Orotidine 5-phosphate decarboxylase catalyses the last step in the synthesis of uridine monophosphate, and the target here is the version from a TACK group archaeon. The site is a stretch of helices and loops in which nonpolar residues lie among charged ones.

The target sequence: MKFNFPALQVALDVTDGKMAEDLALKCWVDDHVWIEAGTPLIKSVGVSVIGRLRRLLPDAVIFADMKCIDAGFVEAELASISGANLMSVLGIANDATILEAIKACRRYGTGVVVDLISTSNPLKRAFEVQELGIDIVCFHTGIDVQKYMGVSAYESLIDYISKACKSLNIPVAVAGGITLDKVRPLIDAGVKIIVVGSAITKSSDPRETTIKFVNEILR

The starting design, a 65-residue minibinder: MDPAEMVLKNMTLEEVKEDIEYLEEAIEEFEEEGPDGILNPGSVEKVRRHLKRLYELKKELEEKQ

Co-folded model of the target and the binder:
Amino acid sequence: MKFNFPALQVALDVTDGKMAEDLALKCWVDDHVWIEAGTPLIKSVGVSVIGRLRRLLPDAVIFADMKCIDAGFVEAELASISGANLMSVLGIANDATILEAIKACRRYGTGVVVDLISTSNPLKRAFEVQELGIDIVCFHTGIDVQKYMGVSAYESLIDYISKACKSLNIPVAVAGGITLDKVRPLIDAGVKIIVVGSAITKSSDPRETTIKFVNEILR
Amino acid sequence: MDPAEMVLKNMTLEEVKEDIEYLEEAIEEFEEEGPDGILNPGSVEKVRRHLKRLYELKKELEEKQ
Repeated sequence: MKFNFPALQVALDVTDGKMAEDLALKCWVDDHVWIEAGTPLIKSVGVSVIGRLRRLLPDAVIFADMKCIDAGFVEAELASISGANLMSVLGIANDATILEAIKACRRYGTGVVVDLISTSNPLKRAFEVQELGIDIVCFHTGIDVQKYMGVSAYESLIDYISKACKSLNIPVAVAGGITLDKVRPLIDAGVKIIVVGSAITKSSDPRETTIKFVNEILR
Repeated sequence: MDPAEMVLKNMTLEEVKEDIEYLEEAIEEFEEEGPDGILNPGSVEKVRRHLKRLYELKKELEEKQ
């Protein structure tokens, strides 16, 4: 795997393709920054938005947040052909779907990220999917859970994350309501990828906010 | 396979022209307004280099017509 760790993954969870392109150009300030085509963006525009981002930023690490649940080969191939470096499969998906995504991704040199959102035992599932041969595992507290429970991924998952970073052999990513003050504790726990969405994209100055996050990741 | 090479080699002339126009406008905004626009000092040189590649691709595609 040829990534600069630790990384900041900027999640473009907007629904307008032009806005996503503008944000990507604004936020790609450092080689440790990854650009994510968020699930809402892909659902709104189609996988073609991945290719639009790739065309504008040929050297960027681009993550396609497909949140694949079935047809793993097809979805992984679509993300790969569109120009993504990484694509996501849900940890609640059947092992067969994850294996099919790996098969397609290995054909194209794309990485498989398993997103553990909504799993009943995220740590157990992380070990299981590591043995299937995925590239990155993501501990993720979804936007609706954050709203209803009043928690971020830090508060809800930090114990799982700490154990995973000590015992897994693959990089750990964290997503869901990550604020700037949580970056250092997560990096110090061993997290390799910090995923940040609205805290950057809905800020008054997305570029300056991205720089602040990068500085904390690299400090 | 390099994902940028895979995507760029399959671009149409119309797509190349669209990207050139967009990036030219972004560079012009940076030169007139500085870092308050879409681009920043850290990325502008990468964008200029990419724009140069797009001009070359445009010429190549136009010659195939």

All structures here are computed, and every verdict on binding is a prediction drawn from the modelled interface, with nothing measured.

At the outset, the binder's first helix lies against the target's Arg54, Arg55, Pro58, Ile81 and Gly83. Its second helix meets Leu25, Arg55 and Leu56, the following loop reaches Arg207, and its third helix touches Trp28, Asp31 and Pro58. Each round alters the working design, the best binder so far. Changed residues always belong to the binder, and the partners named for them belong to the target.

The first round combines A26I and N40A. Ala26, in the second helix, has no steady contact, while Asn40, in the loop, rests against Arg207. In terms of binding the target, the pair is predicted to make the binder superior, and both changes enter the working design. Ile26 reaches Leu25 and Ala40 touches Val29, while the binder's Arg49 gains a salt bridge to Asp59. Added nonpolar contact is a plausible cause, though neither change can be credited alone.

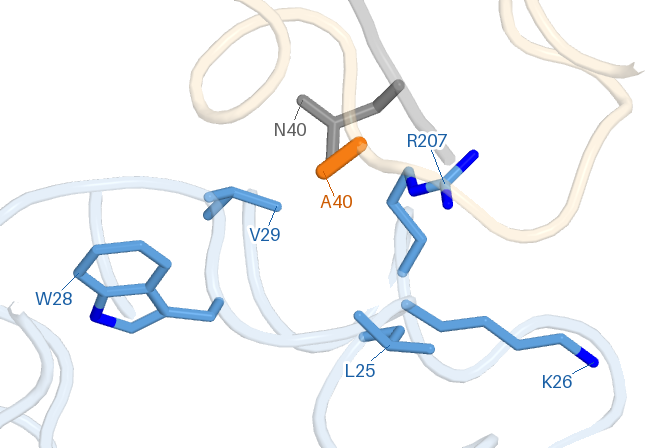
N40A beside the target's Leu25, Lys26, Trp28, Val29 and Arg207, with the old side chain gray, the new one orange and target residues blue. Only one of the repeated predictions is pictured each time, with dashes for its possible hydrogen bonds; the description keeps to bonds found in a majority of the models.

D19R and K46A come next. Asp19, in the second helix, forms a salt bridge with Arg55; Lys46, in the third, forms one with Asp31 and lies on Trp28. The pair is predicted to be strongly affinity-reducing and is dropped. The variant has no reliable modelled placement on the target, so its contacts are unknown. Removing two charge pairs and setting a positive group beside Arg55 could account for the loss.

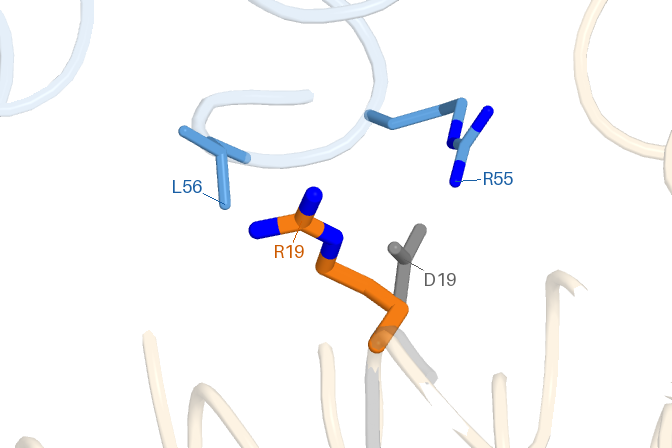
D19R, laid onto the earlier design's pose, with the target's Arg55 and Leu56.

Y22W enlarges a second-helix residue that lies across Leu25 and Leu56. For this binder, the change is expected to hinder binding greatly, and tyrosine stays. Tryptophan keeps Leu56 but leaves Leu25 for Glu21 and Arg52. The larger ring apparently cannot settle over both leucines.

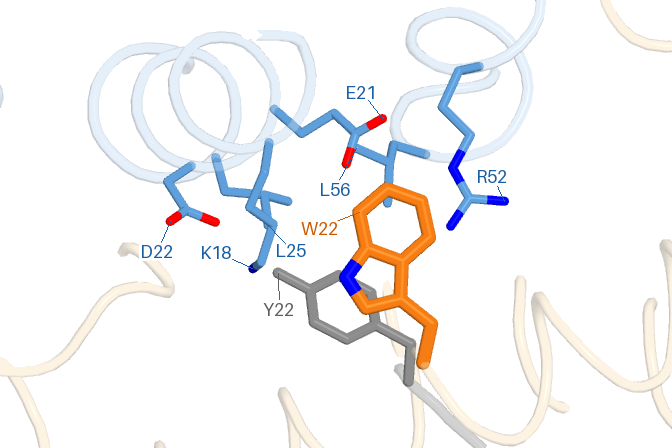
Y22W with the target's Lys18, Glu21, Asp22, Leu25, Arg52 and Leu56.

Y22F removes the hydroxyl from that same ring, and R49N replaces the third-helix arginine paired with Asp59. The modelled binding is inferior to that of the working design, which stands. Phe22 still covers both leucines, but Asn49 finds no steady partner. The cost may lie in the missing salt bridge, the missing hydroxyl or both.

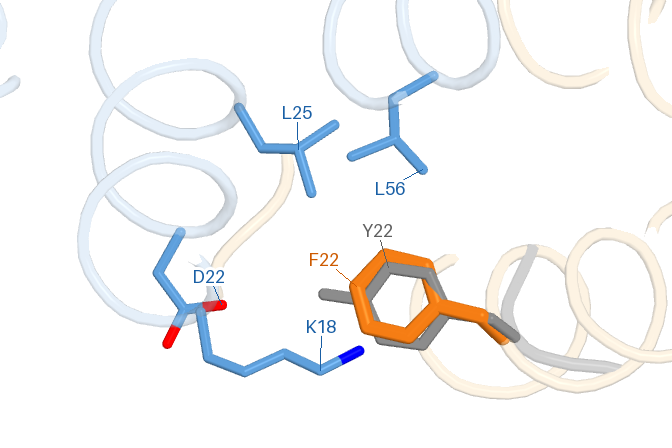
Y22F with the target's Lys18, Asp22, Leu25 and Leu56.

G42S gives a side chain to a third-helix position that only grazes Val29. The change is predicted to be affinity-enhancing and is carried forward. Ser42 hydrogen-bonds to the backbone of Val29, and the binder's neighbouring Ser43 gains a similar bond to Trp28. These bonds probably help fasten the helix to the target's loop.

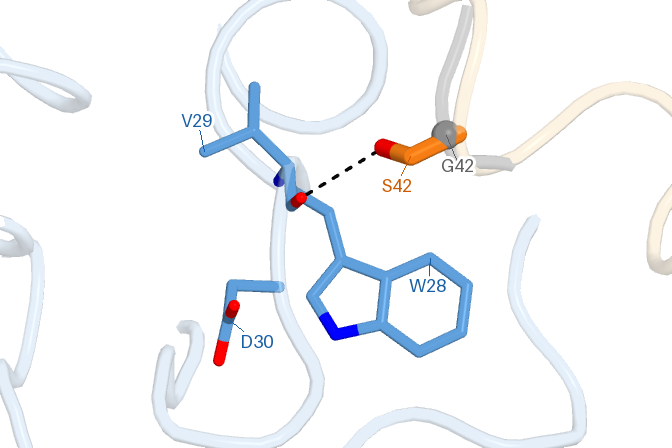
G42S with the target's Trp28, Val29 and Asp30.

E15Q neutralises a second-helix glutamate that lies against Arg55 and forms a salt bridge with it. The change is computed to hinder binding and is not kept. Gln15 preserves the packing without the charge pair. The binder's Glu18 picks up a bridge to Arg55, but this seems an inadequate substitute. With an amide of nearly the same shape in place of the acid, charge is the likely difference.

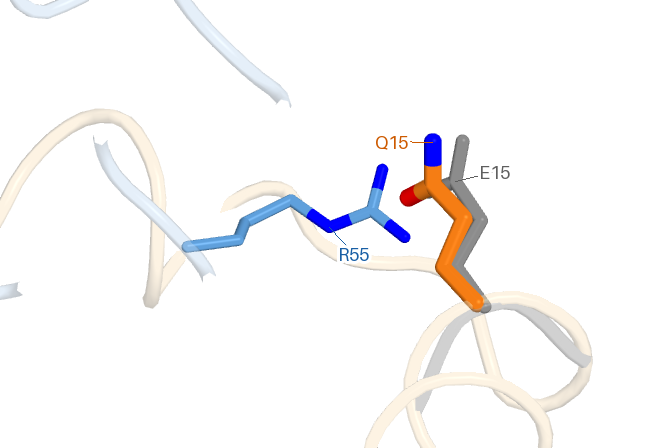
E15Q with the target's Arg55.

The next round joins S42G, at the serine bonded to the Val29 backbone, with R49K, at the arginine paired with Asp59. Together they leave the binder inferior in predicted binding, so both are discarded. Neither new residue holds a steady contact. Lysine retains the positive charge, yet may lack the reach or geometry of arginine's guanidinium group.

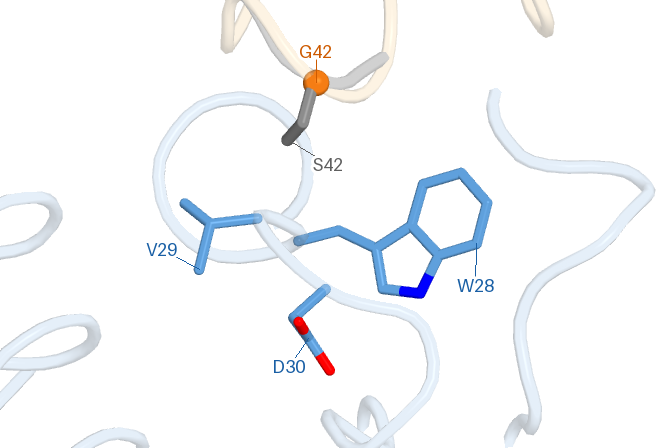
S42G with the target's Trp28, Val29 and Asp30.

P3R and M6F alter the first helix, where Pro3 touches Arg54 and Gly83, and Met6 touches Ile81 and Tyr108. The prediction is a large reduction in affinity, and the working design stands. Arg3 keeps the proline's contacts and adds hydrogen bonds to Thr110 and the backbones of Ala84, Tyr108 and Gly109, while Phe6 retains only Ile81. The contacts do not readily explain so large a loss, although surface hydrogen bonds often gain little over those made with water.

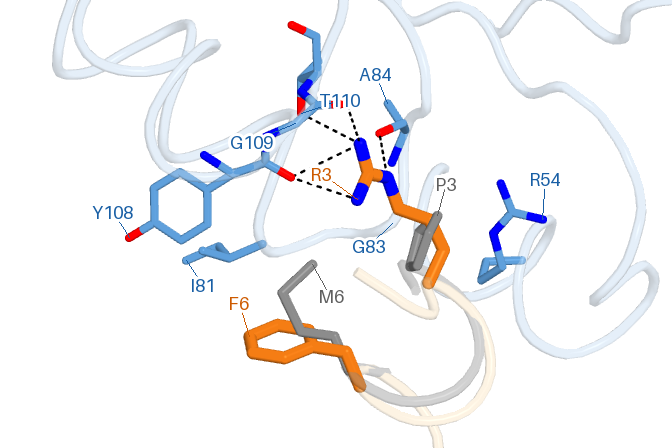
P3R and M6F with the target's Arg54, Ile81, Gly83, Ala84, Tyr108, Gly109 and Thr110.

A4Y and D19Y introduce two rings, one for the first-helix alanine against Pro58 and one for the aspartate paired with Arg55. They are expected to hinder binding severely, and neither is adopted. Tyr4 lies on Arg54 and Pro58, and Tyr19 on Arg55 and Leu56, but the salt bridge is gone. The binder's Glu15 also stops packing against Arg55, and its Tyr22 leaves Leu25, suggesting that the extra bulk disturbs neighbouring contacts.

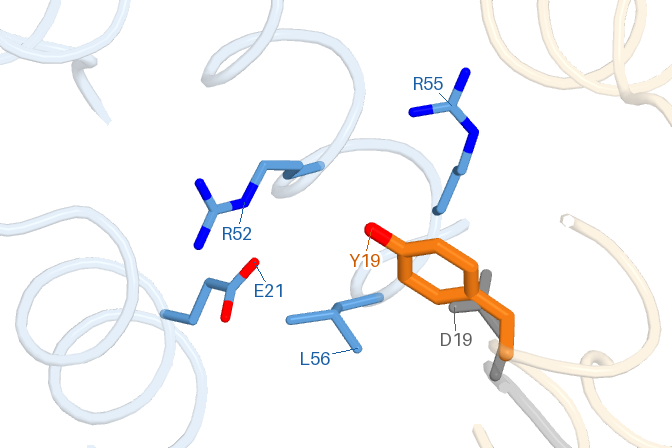
D19Y with the target's Glu21, Arg52, Arg55 and Leu56.

P35A replaces a loop proline whose backbone bonds to Arg207, and S42F replaces the serine bonded to Val29. The resulting binder is superior in modelled binding and becomes the working design. Ala35 keeps the backbone bond, while Phe42 spreads over Trp28, Val29, Asp30 and Asp31. The binder loses the hydrogen bond from Ser43 to Trp28 and the salt bridge from Lys46 to Asp31. Broad coverage by the ring may outweigh these losses, though this round cannot separate the two changes.

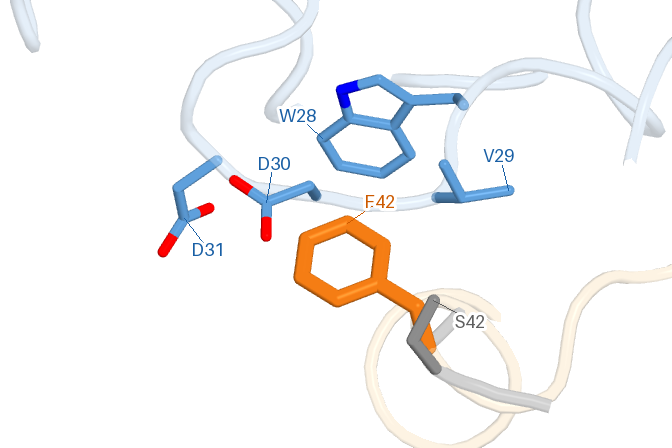
S42F with the target's Trp28, Val29, Asp30 and Asp31.

M6E and F42G follow, exchanging the methionine on Ile81 and Tyr108 and the ring on the Trp28 loop. The pair is computed to be sharply affinity-reducing and is set aside. Neither Glu6 nor Gly42 touches the target steadily. The binder's Lys46 regains Asp31, but one salt bridge seems poor compensation for two uncovered patches.

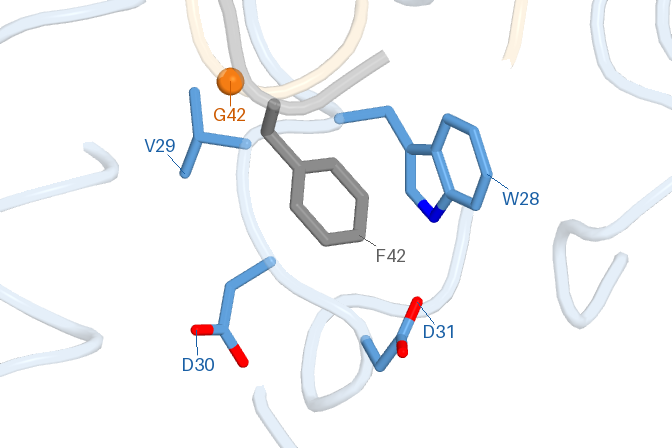
F42G with the target's Trp28, Val29, Asp30 and Asp31.

F42G is then paired with H50N, at a third-helix histidine that bonds to the Arg55 backbone and rests on Pro58. For this binder, the combination is predicted to hinder binding greatly, and it is dropped. Asn50 keeps both contacts and adds a bond to the Leu56 backbone, while Gly42 has no steady partner. The absent ring is the likelier cause, although contacts along the first helix also shift.

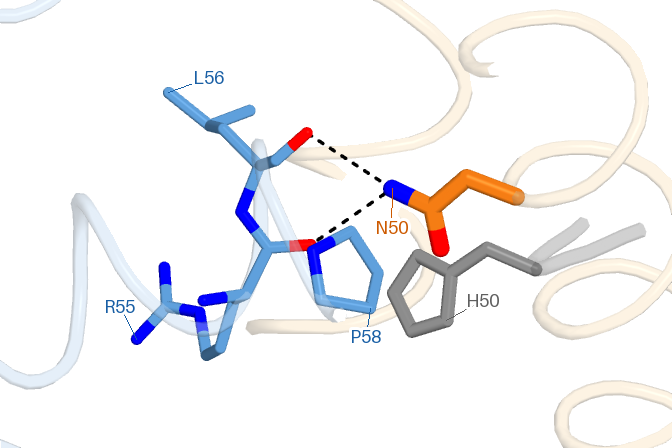
H50N with the target's Arg55, Leu56 and Pro58.

M1F changes the binder's first residue, which only brushes Tyr108, and F42P replaces the ring covering Trp28 through Asp31. Predicted binding is far inferior to that of the working design, which is retained. Phe1 now lies against Tyr108, but Pro42 reaches only Val29. The new terminal contact probably cannot repay the lost coverage.

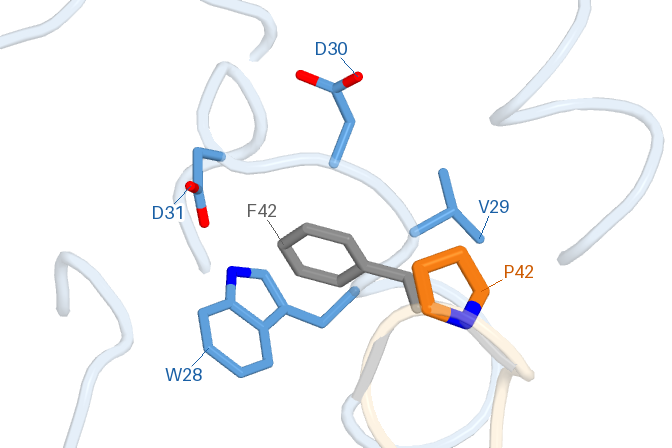
F42P with the target's Trp28, Val29, Asp30 and Asp31.

E18N alters a second-helix residue with no steady contact, while F42R puts a positive side chain in place of the ring beside Asp30 and Asp31. The modelled effect is strongly affinity-reducing, and neither change is kept. Asn18 remains unengaged. Arg42 bonds to the Val29 backbone and touches Val29 and Asp30, but forms no salt bridge and misses Trp28. Nearby acids, it appears, do not guarantee an arginine a partner.

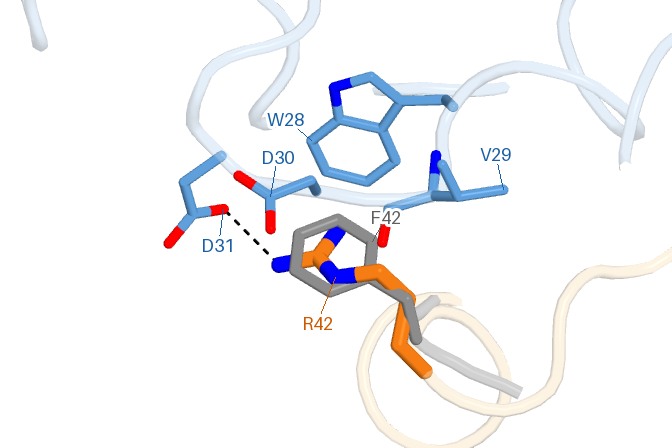
F42R with the target's Trp28, Val29, Asp30 and Asp31.

F42I, on its own, swaps the ring over those four loop residues for a branched aliphatic group. It is expected to hinder binding greatly, so phenylalanine stays. Ile42 touches only Val29, and the binder's Ser43 trades its packing on Trp28 for a backbone hydrogen bond. This single change shows that the predictions depend on position 42, and suggests that the ring's breadth matters beyond simple hydrophobicity.

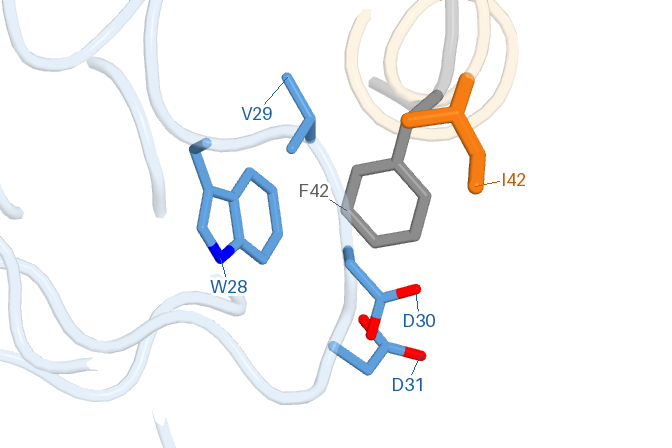
F42I with the target's Trp28, Val29, Asp30 and Asp31.

Y22D and A40Y come together. Tyr22 covers Leu25 and Leu56 and now also hydrogen-bonds to Lys18, while Ala40 sits lightly against Leu25, Lys26, Trp28, Val29 and Arg207. The binder comes out far inferior in computed binding, and both changes are discarded. Its new Asp22 pairs with Arg52 but abandons the leucines. Tyr40 reaches Val29, Arg207 and Ile211, while the binder's Ile26 loses Leu25. Uncovering the leucine patch probably costs more than the new contacts return.

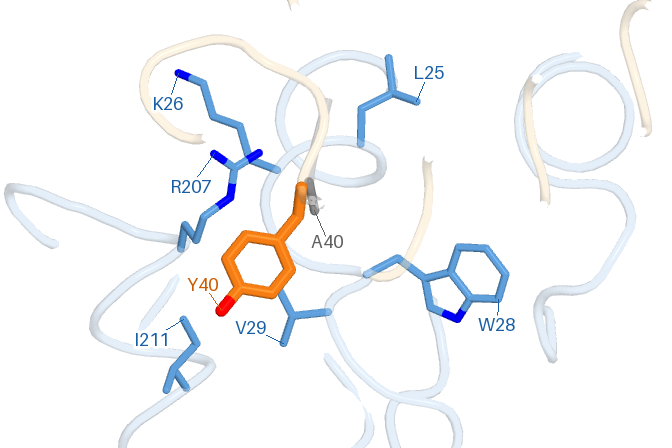
A40Y with the target's Leu25, Lys26, Trp28, Val29, Arg207 and Ile211.

M6H and F42S place polar residues where methionine meets Ile81 and Tyr108 and phenylalanine meets the Trp28 loop. They are predicted to be heavily affinity-reducing, and the working design stands. His6 keeps only Ile81, and Ser42 recovers its bond to the Val29 backbone. That bond, useful relative to glycine, seems no match for the ring, though the lost Tyr108 contact may share the blame.

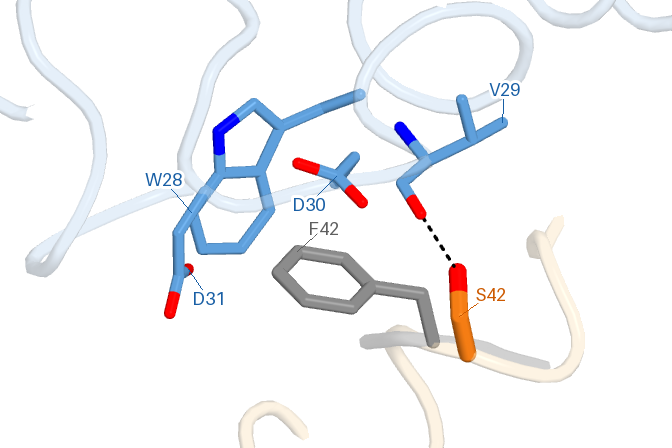
F42S with the target's Trp28, Val29, Asp30 and Asp31.

A40T enlarges the loop alanine that lightly touches the target between Leu25 and Arg207. The change is predicted to hinder binding and is not adopted. Thr40 rests on Arg207, but the binder's Ile26 loses Leu25 and its Ile38 loses Lys26. A larger side chain may ease the loop away from the surface, which would also fit the behaviour of tyrosine here.

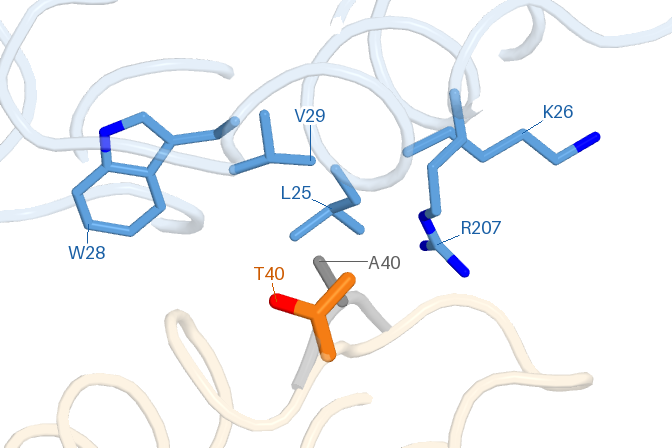
A40T with the target's Leu25, Lys26, Trp28, Val29 and Arg207.

The best design overall carries A26I, P35A, N40A and, by way of serine, G42F. Its interface is modelled with confidence, and its predicted binding is far better than that of the starting design.

The final sequence: MDPAEMVLKNMTLEEVKEDIEYLEEIIEEFEEEGADGILAPFSVEKVRRHLKRLYELKKELEEKQ

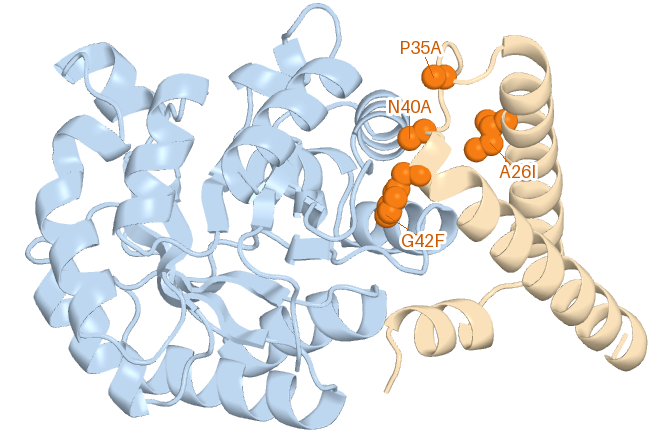
The final complex, with the target pale blue, the binder pale orange and the side chains that differ from the start as orange spheres.

The predictions favor a binder that covers two patches on this target with aromatic rings of suitable size. Phenylalanine at position 42 spans the target's Trp28 through Asp31, and tyrosine at position 22 spans its Leu25 and Leu56, supported by isoleucine at 26. They also favor acids at binder positions 15 and 19 facing Arg55, and a small alanine at 40, in a loop whose backbone bonds to Arg207. Methionine at 6 against Ile81 and Tyr108, arginine at 49 against Asp59 and lysine at 46 against Trp28 appear worth keeping, though each was altered only alongside another change.

The predictions disfavor a larger ring at 22, a non-aromatic residue at 42, added bulk at 40 and loss of negative charge beside the target's Arg55. Extra hydrogen bonds or salt bridges are not expected to rescue a design that gives up its packing on the two patches.